Side-chain preferences of a minibinder against a Pseudomonas reprolysin-like metallopeptidase

The starting design was a largely helical minibinder of 85 residues, modelled with its N-terminal loop lying along a strand of the target and its third helix resting on the neighbouring surface. The target was a reprolysin-like metallopeptidase of family M12B from Pseudomonas, or possibly one domain of it. All structures and outcomes were computed rather than measured, with the effect of each edit inferred from the predicted interface.

Target sequence: MNKGKTSQTIDKIKDGNIEKNEVAQNDALTPARHRRSLANDGQPDRPKKPILLLVYIHDDLNDHDKGKLYDNYFSWLETELEDISGRAVTVIFNSQSTTPKMTNYNYKNENAAEALRGWENKVKELKSKADTTFPFNPNLDKFLLLTRNGMNSSVAGIASNRGQSAMATIDSYLTPAHEIGHMFGATHEDSDIVYNGWWHDTIMKYDVNSPVRGNYYHFSEKNRDNIRIYLSQFD

Starting design: MKYIDTSTLEEVKDGFREIMSFMPEELREELKEILRLYIAGSKKRMKDPMSSLNQKEKWVLKYLLVLTAVDPEQFKPVLEEVIND

The predicted pose of the binder on its target:
């Protein structure tokens, strides 16, 4: 029957703040000690299915070092999602050499919703060719196209809310995690900012003042709850 | 391993080899048969060879199989090397 409503969120380009991105690489803002990854503590008593973050590195990023992409955009997100969910979280990188029909997708479109529908169609095509014995998880496997640029001059990212498809530019260190957050039920409305000598955006924060604030590489407490509620429906 | 890299054919080959090193011989041979069928263009349902793997290893192997099943011709040299191990 119906799988429930699918909606999408268009995330406008936040004008680049080079100083903000440099602060993003500084883990001093992350209170790592009370944000433990459950995967690092060994197996849980009732193992939950893992989250797979399938990252398709667009052809326009082929010159980027994957270790640096992981460290800058995903390692801290992996830890945050593990802490929230109690699930193993795994990032899988894909590129031109192995998935050319995904990574060559022309994501640039003045209509960002149309761009997302095209990406969703690429994801559906991929799923239809998968071995029927080993299908993708329809809830926990998330498909992110990682791009050099926004979908257009106004849109940095777009995601299917509580869905499996998203696209995000690398211009801001938070944008890929922000779009992934939408896929797990996080919202702009439940975002906040934090103060530790200066004001810092949590992952879902989005407003006109974002360029003058730093980055806090965690979800707000309300959004952590949203993600837990979303994930509570699944094994 | 921090992340799983399937961005090159060499990494896909190394991924299969690593996973197979955790499998008993009979399950390795079942996996090789799946790969032979992919090269032959068959997508017939097969017995699941993953019973000896932990949860993370199962998801890694699942993804390697999905990736290579989408376009077996692209991966053929890698799959043939793995089959002949």
């Amino acid at each position: 029957m119906n799988k429930g409503k699918t909606s999408q969120t268009i995330d406008k380009i936040k004008d680049g703040n080079i100083e903000k991105n440099e602060v993003a690489q500084n883990d001093a803002l992350t209170p790592a000690r009370h944000r433990r990854s459950l995967a690092n503590d060994g197996q849980p008593d009732r193992p939950k299915k893992p989250i797979l973050l399938l990252v398709y590195i667009h052809d326009d990023l082929n010159d980027h070092d994957k270790g640096k992409l992981y460290d800058n955009y995903f390692s801290w997100l992996e830890t945050e999602l593990e802490d929230i969910s109690g699930r193993a979280v795994t990032v899988i990188f894909n590129s031109q050499s192995t998935t050319p029909k995904m990574t060559n997708y022309n994501y640039k479109n003045e209509n960002a919703a149309e761009a997302l529908r095209g990406w969703e169609n690429k994801v559906k095509e991929l799923k239809s060719k998968a071995d029927t014995t080993f299908p993708f998880n329809p809830n926990l496997d998330k498909f992110l196209l990682l791009t050099r640029n926004g979908m257009n001059s106004s849109v940095a990212g777009i995601a299917s809310n509580r869905g499996q498809s998203a696209m995000a530019t690398i211009d801001s260190y938070l944008t890929p995690a922000h779009e992934i957050g939408h896929m797990f039920g996080a919202t702009h409305e439940d975002s906040d900012i934090v103060y530790n000598g200066w004001w810092h955006d949590t992952i879902m924060k989005y407003d006109v003042n974002s360029p003058v604030r730093g980055n806090y590489y965690h979800f707000s407490e309300k959004n952590r709850d949203n993600i837990r509620i979303y994930l509570s429906q699944f094994d | 391993m921090k992340y799983i890299d399937t961005s090159t054919l060499e990494e896909v080959k190394d991924g299969f080899r690593e996973i197979m090193s955790f499998m008993p011989e009979e399950l390795r041979e079942e996996l090789k048969e799946i790969l032979r069928l992919y090269i032959a263009g068959s997508k017939k349902r097969m017995k699941d060879p993953m019973s000896s793997l932990n949860q993370k290893e199962k998801w890694v192997l699942k993804y390697l199989l999905v990736l290579t099943a989408v376009d077996p011709e692209q991966f053929k040299p890698v799959l043939e090397e793995v089959i002949n191990d």

In the binder's N-terminal loop, I4 paired its backbone with target V91 and F93, while Y3 lay against a patch around target Y70. From helix 3, binder Y63 reached target L54, I92 and F136, and binder K62 formed a salt bridge with target D141. Binder M50, K62 and L65 gathered around F134, in a loop of the target.

The first mutant carried I4→M/F75→L. Besides pairing with the strand, I4 had touched target T90 and I92, and F75 in helix 4 had rested on target T98. The mutant was predicted to bind far worse than the start, which was retained. It could not be placed reliably on the target, so contacts offered no explanation, and neither edit could be singled out.

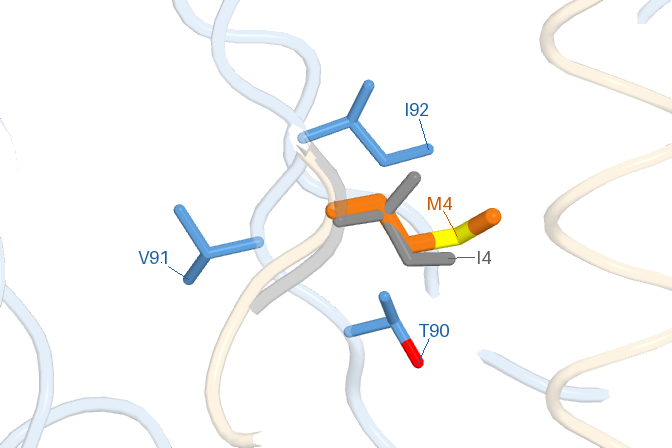
The I4→M edit beside target T90, V91 and I92, with the old side chain in gray, the new one in orange and target residues in blue. The close-ups each come from a single predicted structure, whose polar contacts are dashed; the text follows the consensus of the predictions, so the two can differ.

I4→R/K62→I altered the same strand-pairing residue together with K62, which had contacted target F134, the P135 backbone and D141. Predicted binding was worse, and the pair was dropped. No dependable pose emerged. A charge beside nonpolar target I92 or the loss of the salt bridge could each have been responsible.

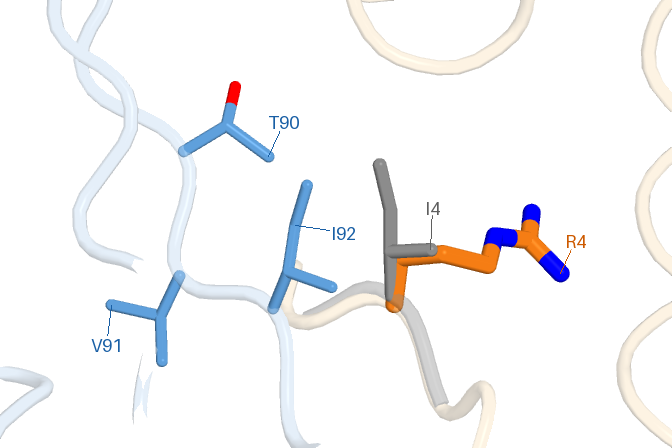
The I4→R edit with target T90, V91 and I92.

In helix 2, Y38→I replaced a tyrosine that had hydrogen-bonded to target D131. This mutant was predicted to bind better and became the best design so far. I38 lay against target F134, while binder M50 lost its contact with that ring. A compact hydrocarbon beside the phenylalanine was probably worth more than a hydrogen bond for which water could compete.

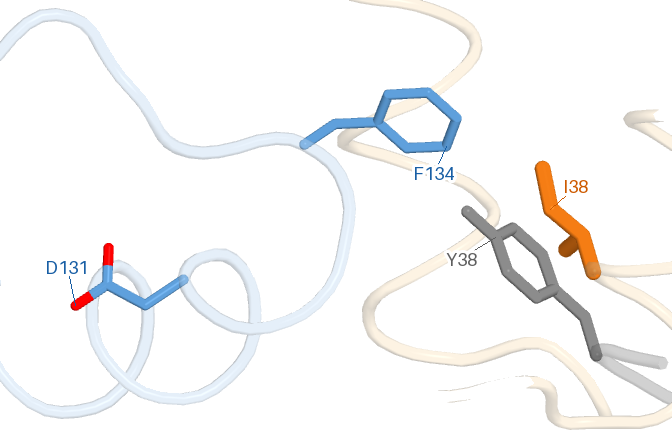
The Y38→I edit with target D131 and F134.

On that background, D5→G/F75→L changed an aspartate that had touched target K66 and the phenylalanine on target T98. The combination was predicted to bind worse and was set aside. L75 still reached T98, but G5 only grazed target F93, and binder S7 lost its hydrogen bond to target K66 while gaining one to the F93 backbone. Glycine may have loosened the loop, although its effect was not separated from that of leucine.

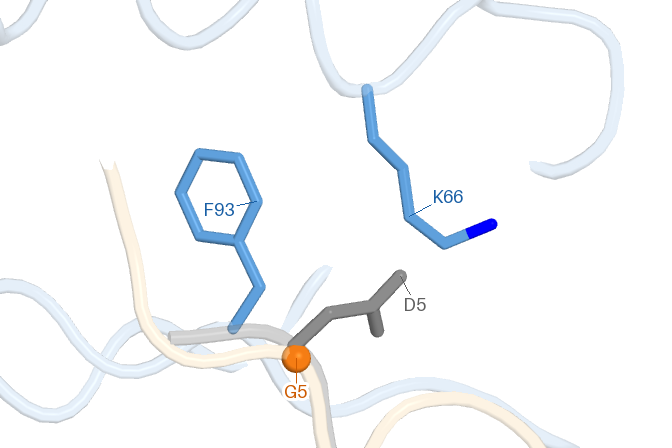
The D5→G edit with target K66 and F93.

L65→W enlarged a helix 3 residue that had leaned on target F134. With tryptophan the design was predicted to bind worse, so leucine stayed. W65 made only a glancing contact with target T133, and both this position and binder M46 lost their hold on target F134. The indole was probably too bulky for the cluster around that ring.

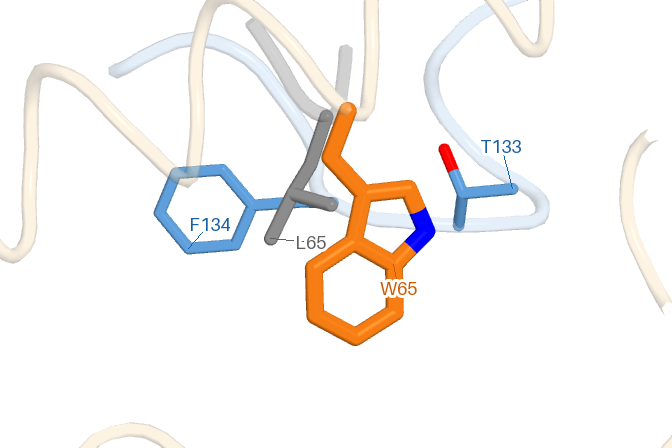
The L65→W edit with target T133 and F134.

Y3→A removed a ring that had spanned target K66, G67, Y70, V91 and F93 and hydrogen-bonded to the G67 backbone. The prediction was for worse binding, and the edit was discarded. Alanine reached only target Y70 and V91, suggesting that a methyl group left too much of this broad patch uncovered.

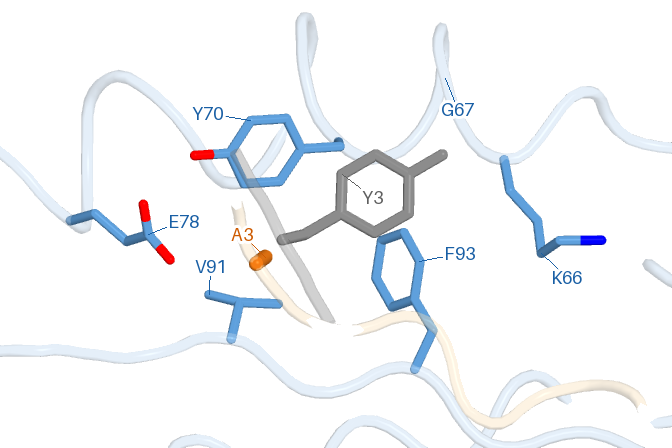
The Y3→A edit with target K66, G67, Y70, E78, V91 and F93.

In helix 3, Y63→T shortened a residue that had sat among target L54, I92 and F136 and hydrogen-bonded to N94. This mutant was predicted to bind far worse, and tyrosine was kept. Its position on the target was uncertain. Threonine also carries a hydroxyl, but presumably lacked the length to reach N94 and the bulk to fill the hydrophobic site.

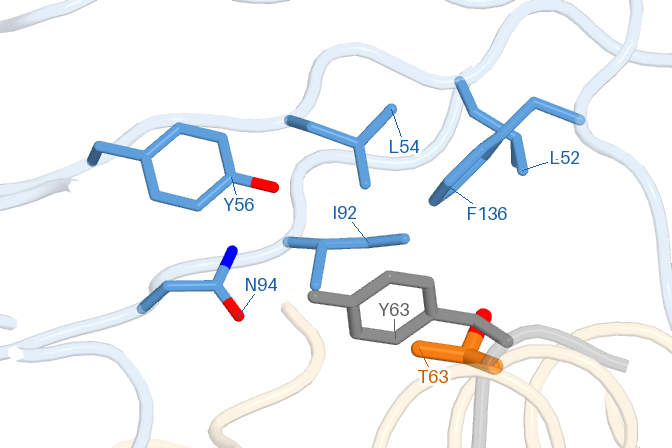
The Y63→T edit with target L52, L54, Y56, I92, N94 and F136.

Near the N-terminus, K2→V replaced a lysine that had lain along target Y70 and formed a salt bridge with D71. The valine mutant was predicted to bind worse and was not adopted. V2 kept only the backbone hydrogen bond to target Y70. New contacts from binder M1 to target E78 and binder A69 to target T133 apparently did not make up for the lysine's length and charge.

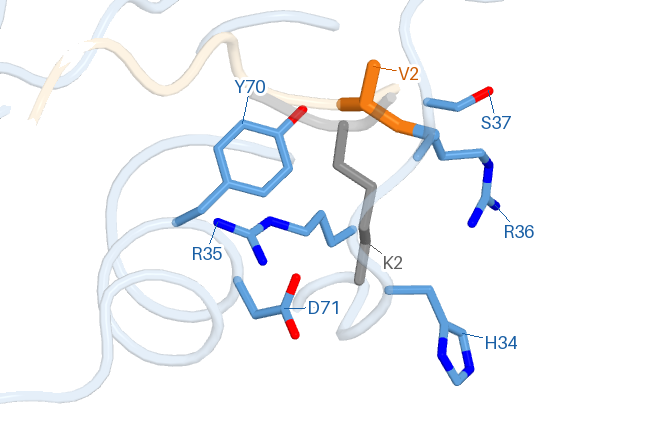
The K2→V edit with target Y70, D71 and the stretch from H34 to S37.

S7→A/K44→E affected two binder loops. S7 had hydrogen-bonded to target K66 and contacted N94 and S95, whereas K44 had only brushed target T132 and T133. Together the edits gave far worse predicted binding, and neither was kept. No trustworthy pose was available to show why. Loss of the serine hydroxyl and a new negative charge in the vicinity of target D131 were both plausible causes.

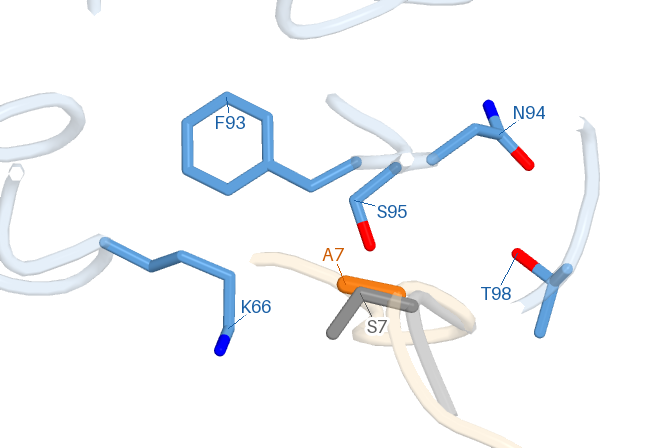
The S7→A edit with target K66, F93, N94, S95 and T98.

T6→V put a methyl in place of a hydroxyl that had hydrogen-bonded to target N94 and the F93 backbone. Predicted binding was about the same, and threonine remained. V6 preserved the backbone bonds to target F93 and T98 and rested against N94, while binder Y63 gained a hydrogen bond to target Y56. Shape and backbone pairing seemed to matter more here than the hydroxyl.

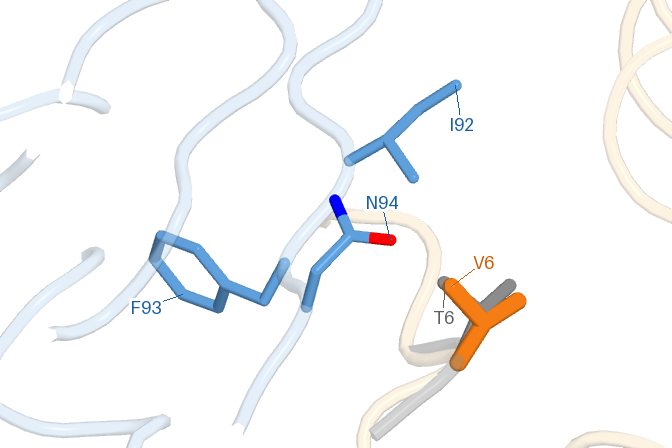
The T6→V edit with target I92, F93 and N94.

I4→M was then made alone, at the residue that paired with target V91 and F93 and touched I92. The mutant was predicted to bind about as well as the best design so far, which stood. Methionine reproduced those contacts. This tolerance cast suspicion on F75→L, or on the combination, in the first mutant, although that mutant had lacked Y38→I.

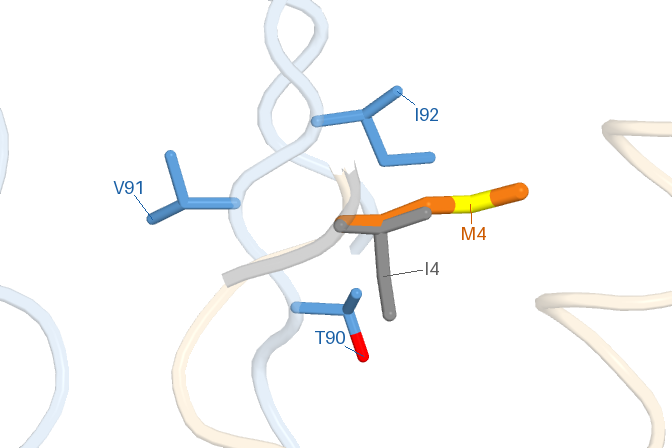
The single I4→M edit with target T90, V91 and I92.

I4→L moved the branch point of the same side chain over target I92. Leucine was predicted to bind better and was carried forward. Its contacts matched those of isoleucine, and binder D5 and S7 lost theirs with target K66, so the contacts did not explain the gain. A subtly better fit against the strand was one possibility.

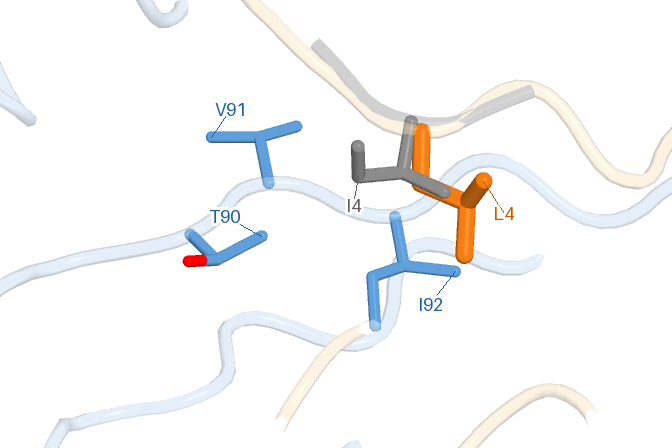
The I4→L edit with target T90, V91 and I92.

D48→P changed a residue in the loop before helix 3 that had made no consistent contact with the target. Better binding was predicted, making this the best design so far. P48 settled against target F134, and binder M46 gained a contact with target T133. Proline probably added nonpolar surface around the phenylalanine and may also have stiffened the loop.

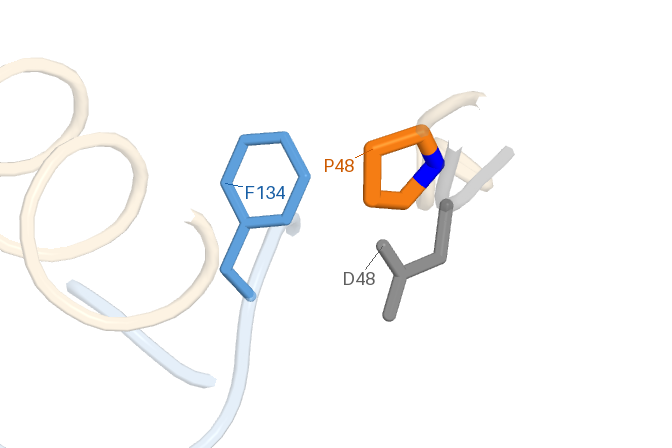
The D48→P edit with target F134.

In the same loop, R45→K exchanged an arginine that had hydrogen-bonded to the backbones of target D131 and T132 and touched T133 and P135. Although the charge was conserved, the mutant was predicted to bind worse, and arginine stayed. K45 merely skimmed target T132 and T133, and binder M46 lost its contact with the latter. The site appeared to depend on the broad, hydrogen-bonding guanidinium group.

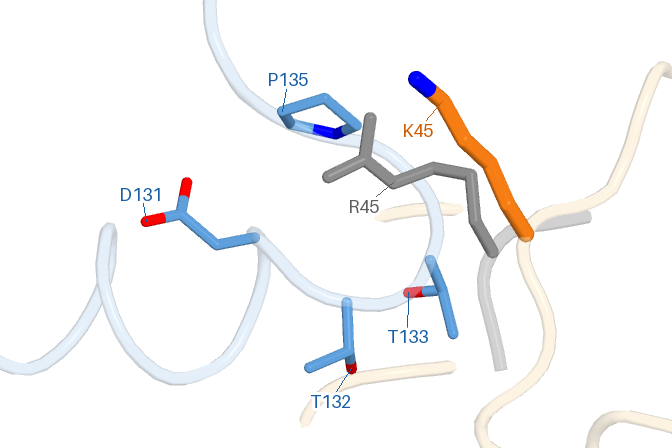
The R45→K edit with target D131, T132, T133 and P135.

V66→F placed an aromatic ring in helix 3, where valine had met target F134 and F136. The result was worse predicted binding, and the edit was dropped. The ring kept both partners and also reached target L126 and A130, but binder R45 and M46 came away from target T133. Its bulk may have displaced the neighbouring loop, at a cost greater than the value of the added contacts.

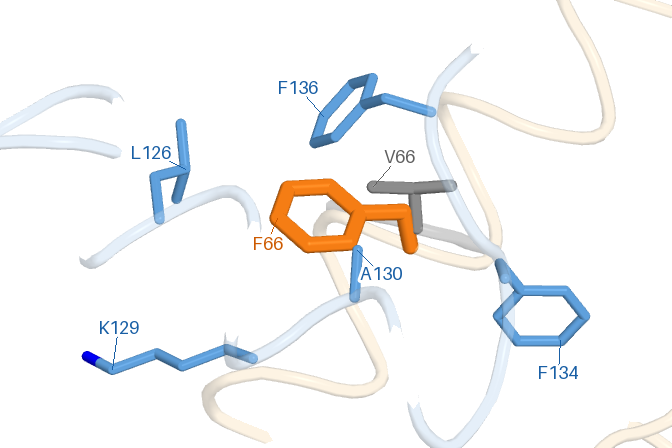
The V66→F edit with target L126, K129, A130, F134 and F136.

W59→G/V66→I changed that valine along with a helix 3 tryptophan that had rested on target K49 and P50. This mutant was predicted to bind far better, and both edits were carried forward. G59 scarcely reached target P50 and L52, while I66 kept the valine's partners. New salt bridges joined binder R45 to target D131 and binder K56 to target E82, and that lysine also bonded to the backbone of target V89. Removing the indole may have let the helix settle, or isoleucine may have filled its site more snugly, but neither edit was tested alone.

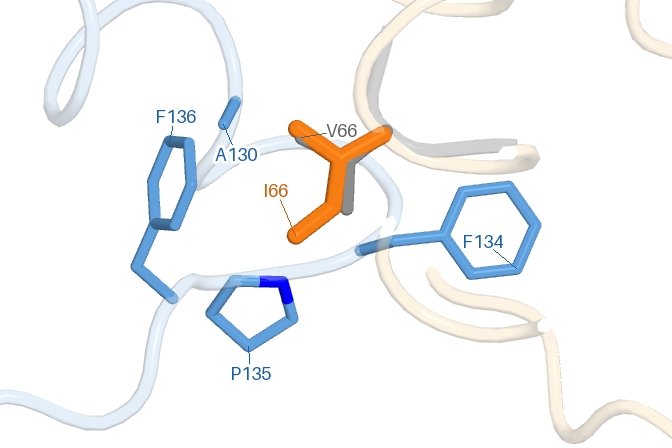
The V66→I edit with target A130, F134, P135 and F136.

K43→A trimmed a loop lysine at the fringe of target T132 and T133. Predicted binding was essentially unchanged, and the edit was not retained. Alanine remained just as peripheral, with a few contacts shifting around target T133 and F134, so the lysine side chain probably contributed little.

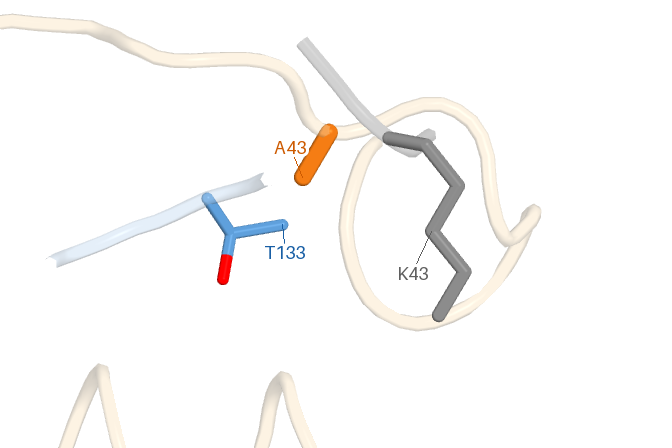
The K43→A edit beside target T133, with the old binder laid onto the new pose.

S42→T added a methyl group to a loop residue in marginal contact with target T133. The mutant was predicted to bind about equally well, leaving the best design so far in place. T42 was likewise marginal. Binder K44 gained a backbone hydrogen bond to target T132, and binder I34 and A69 met target F134 and T133 respectively, without evident benefit.

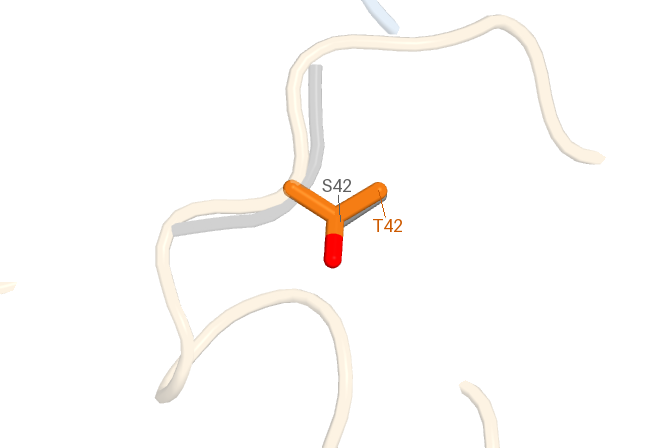
The S42→T edit, with no target residue close enough to be drawn.

The best design overall carried I4→L/Y38→I/D48→P/W59→G/V66→I. It was predicted to bind far better than the start, and its interface was modelled with confidence.

Final design: MKYLDTSTLEEVKDGFREIMSFMPEELREELKEILRLIIAGSKKRMKPPMSSLNQKEKGVLKYLLILTAVDPEQFKPVLEEVIND

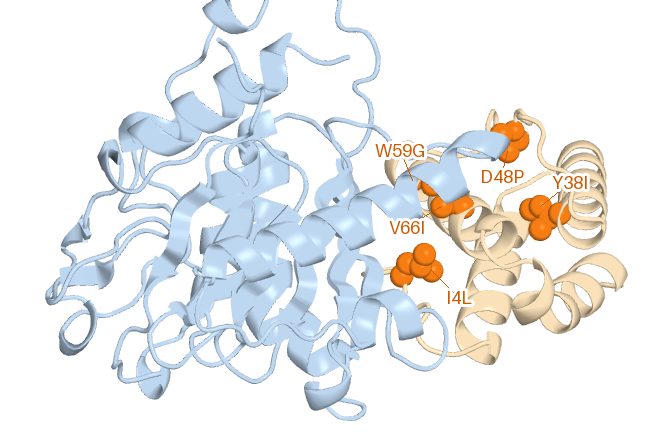
The final complex, with the target in pale blue, the binder in pale orange and side chains that differ from the start as orange spheres.

Taken together, the predictions favored a binder whose N-terminal backbone paired with target V91 and F93. Along this loop they preferred lysine at position 2 for target D71, tyrosine at 3 for the patch around target Y70, and leucine over isoleucine or methionine at 4, while position 6 accepted threonine or valine. In helix 3, tyrosine at 63 appeared to be a principal anchor, covering target L54, I92 and F136 while bonding to N94.

Around target F134, the predictions favored nonpolar side chains of moderate size, namely binder I38, P48 and L65, with arginine at 45 holding target D131 and T132. Glycine at binder position 59 and isoleucine at 66 were favored as a pair, in a pose that brought binder K56 to target E78 and E82. Binder positions 42 and 43 tolerated the edits tried. The changes to avoid in the binder were large aromatics at 65 or 66, small residues at 3 or 63, valine at 2 and lysine at 45. I4→R/K62→I, S7→A/K44→E and both pairs containing F75→L were also disfavored, though only as combinations.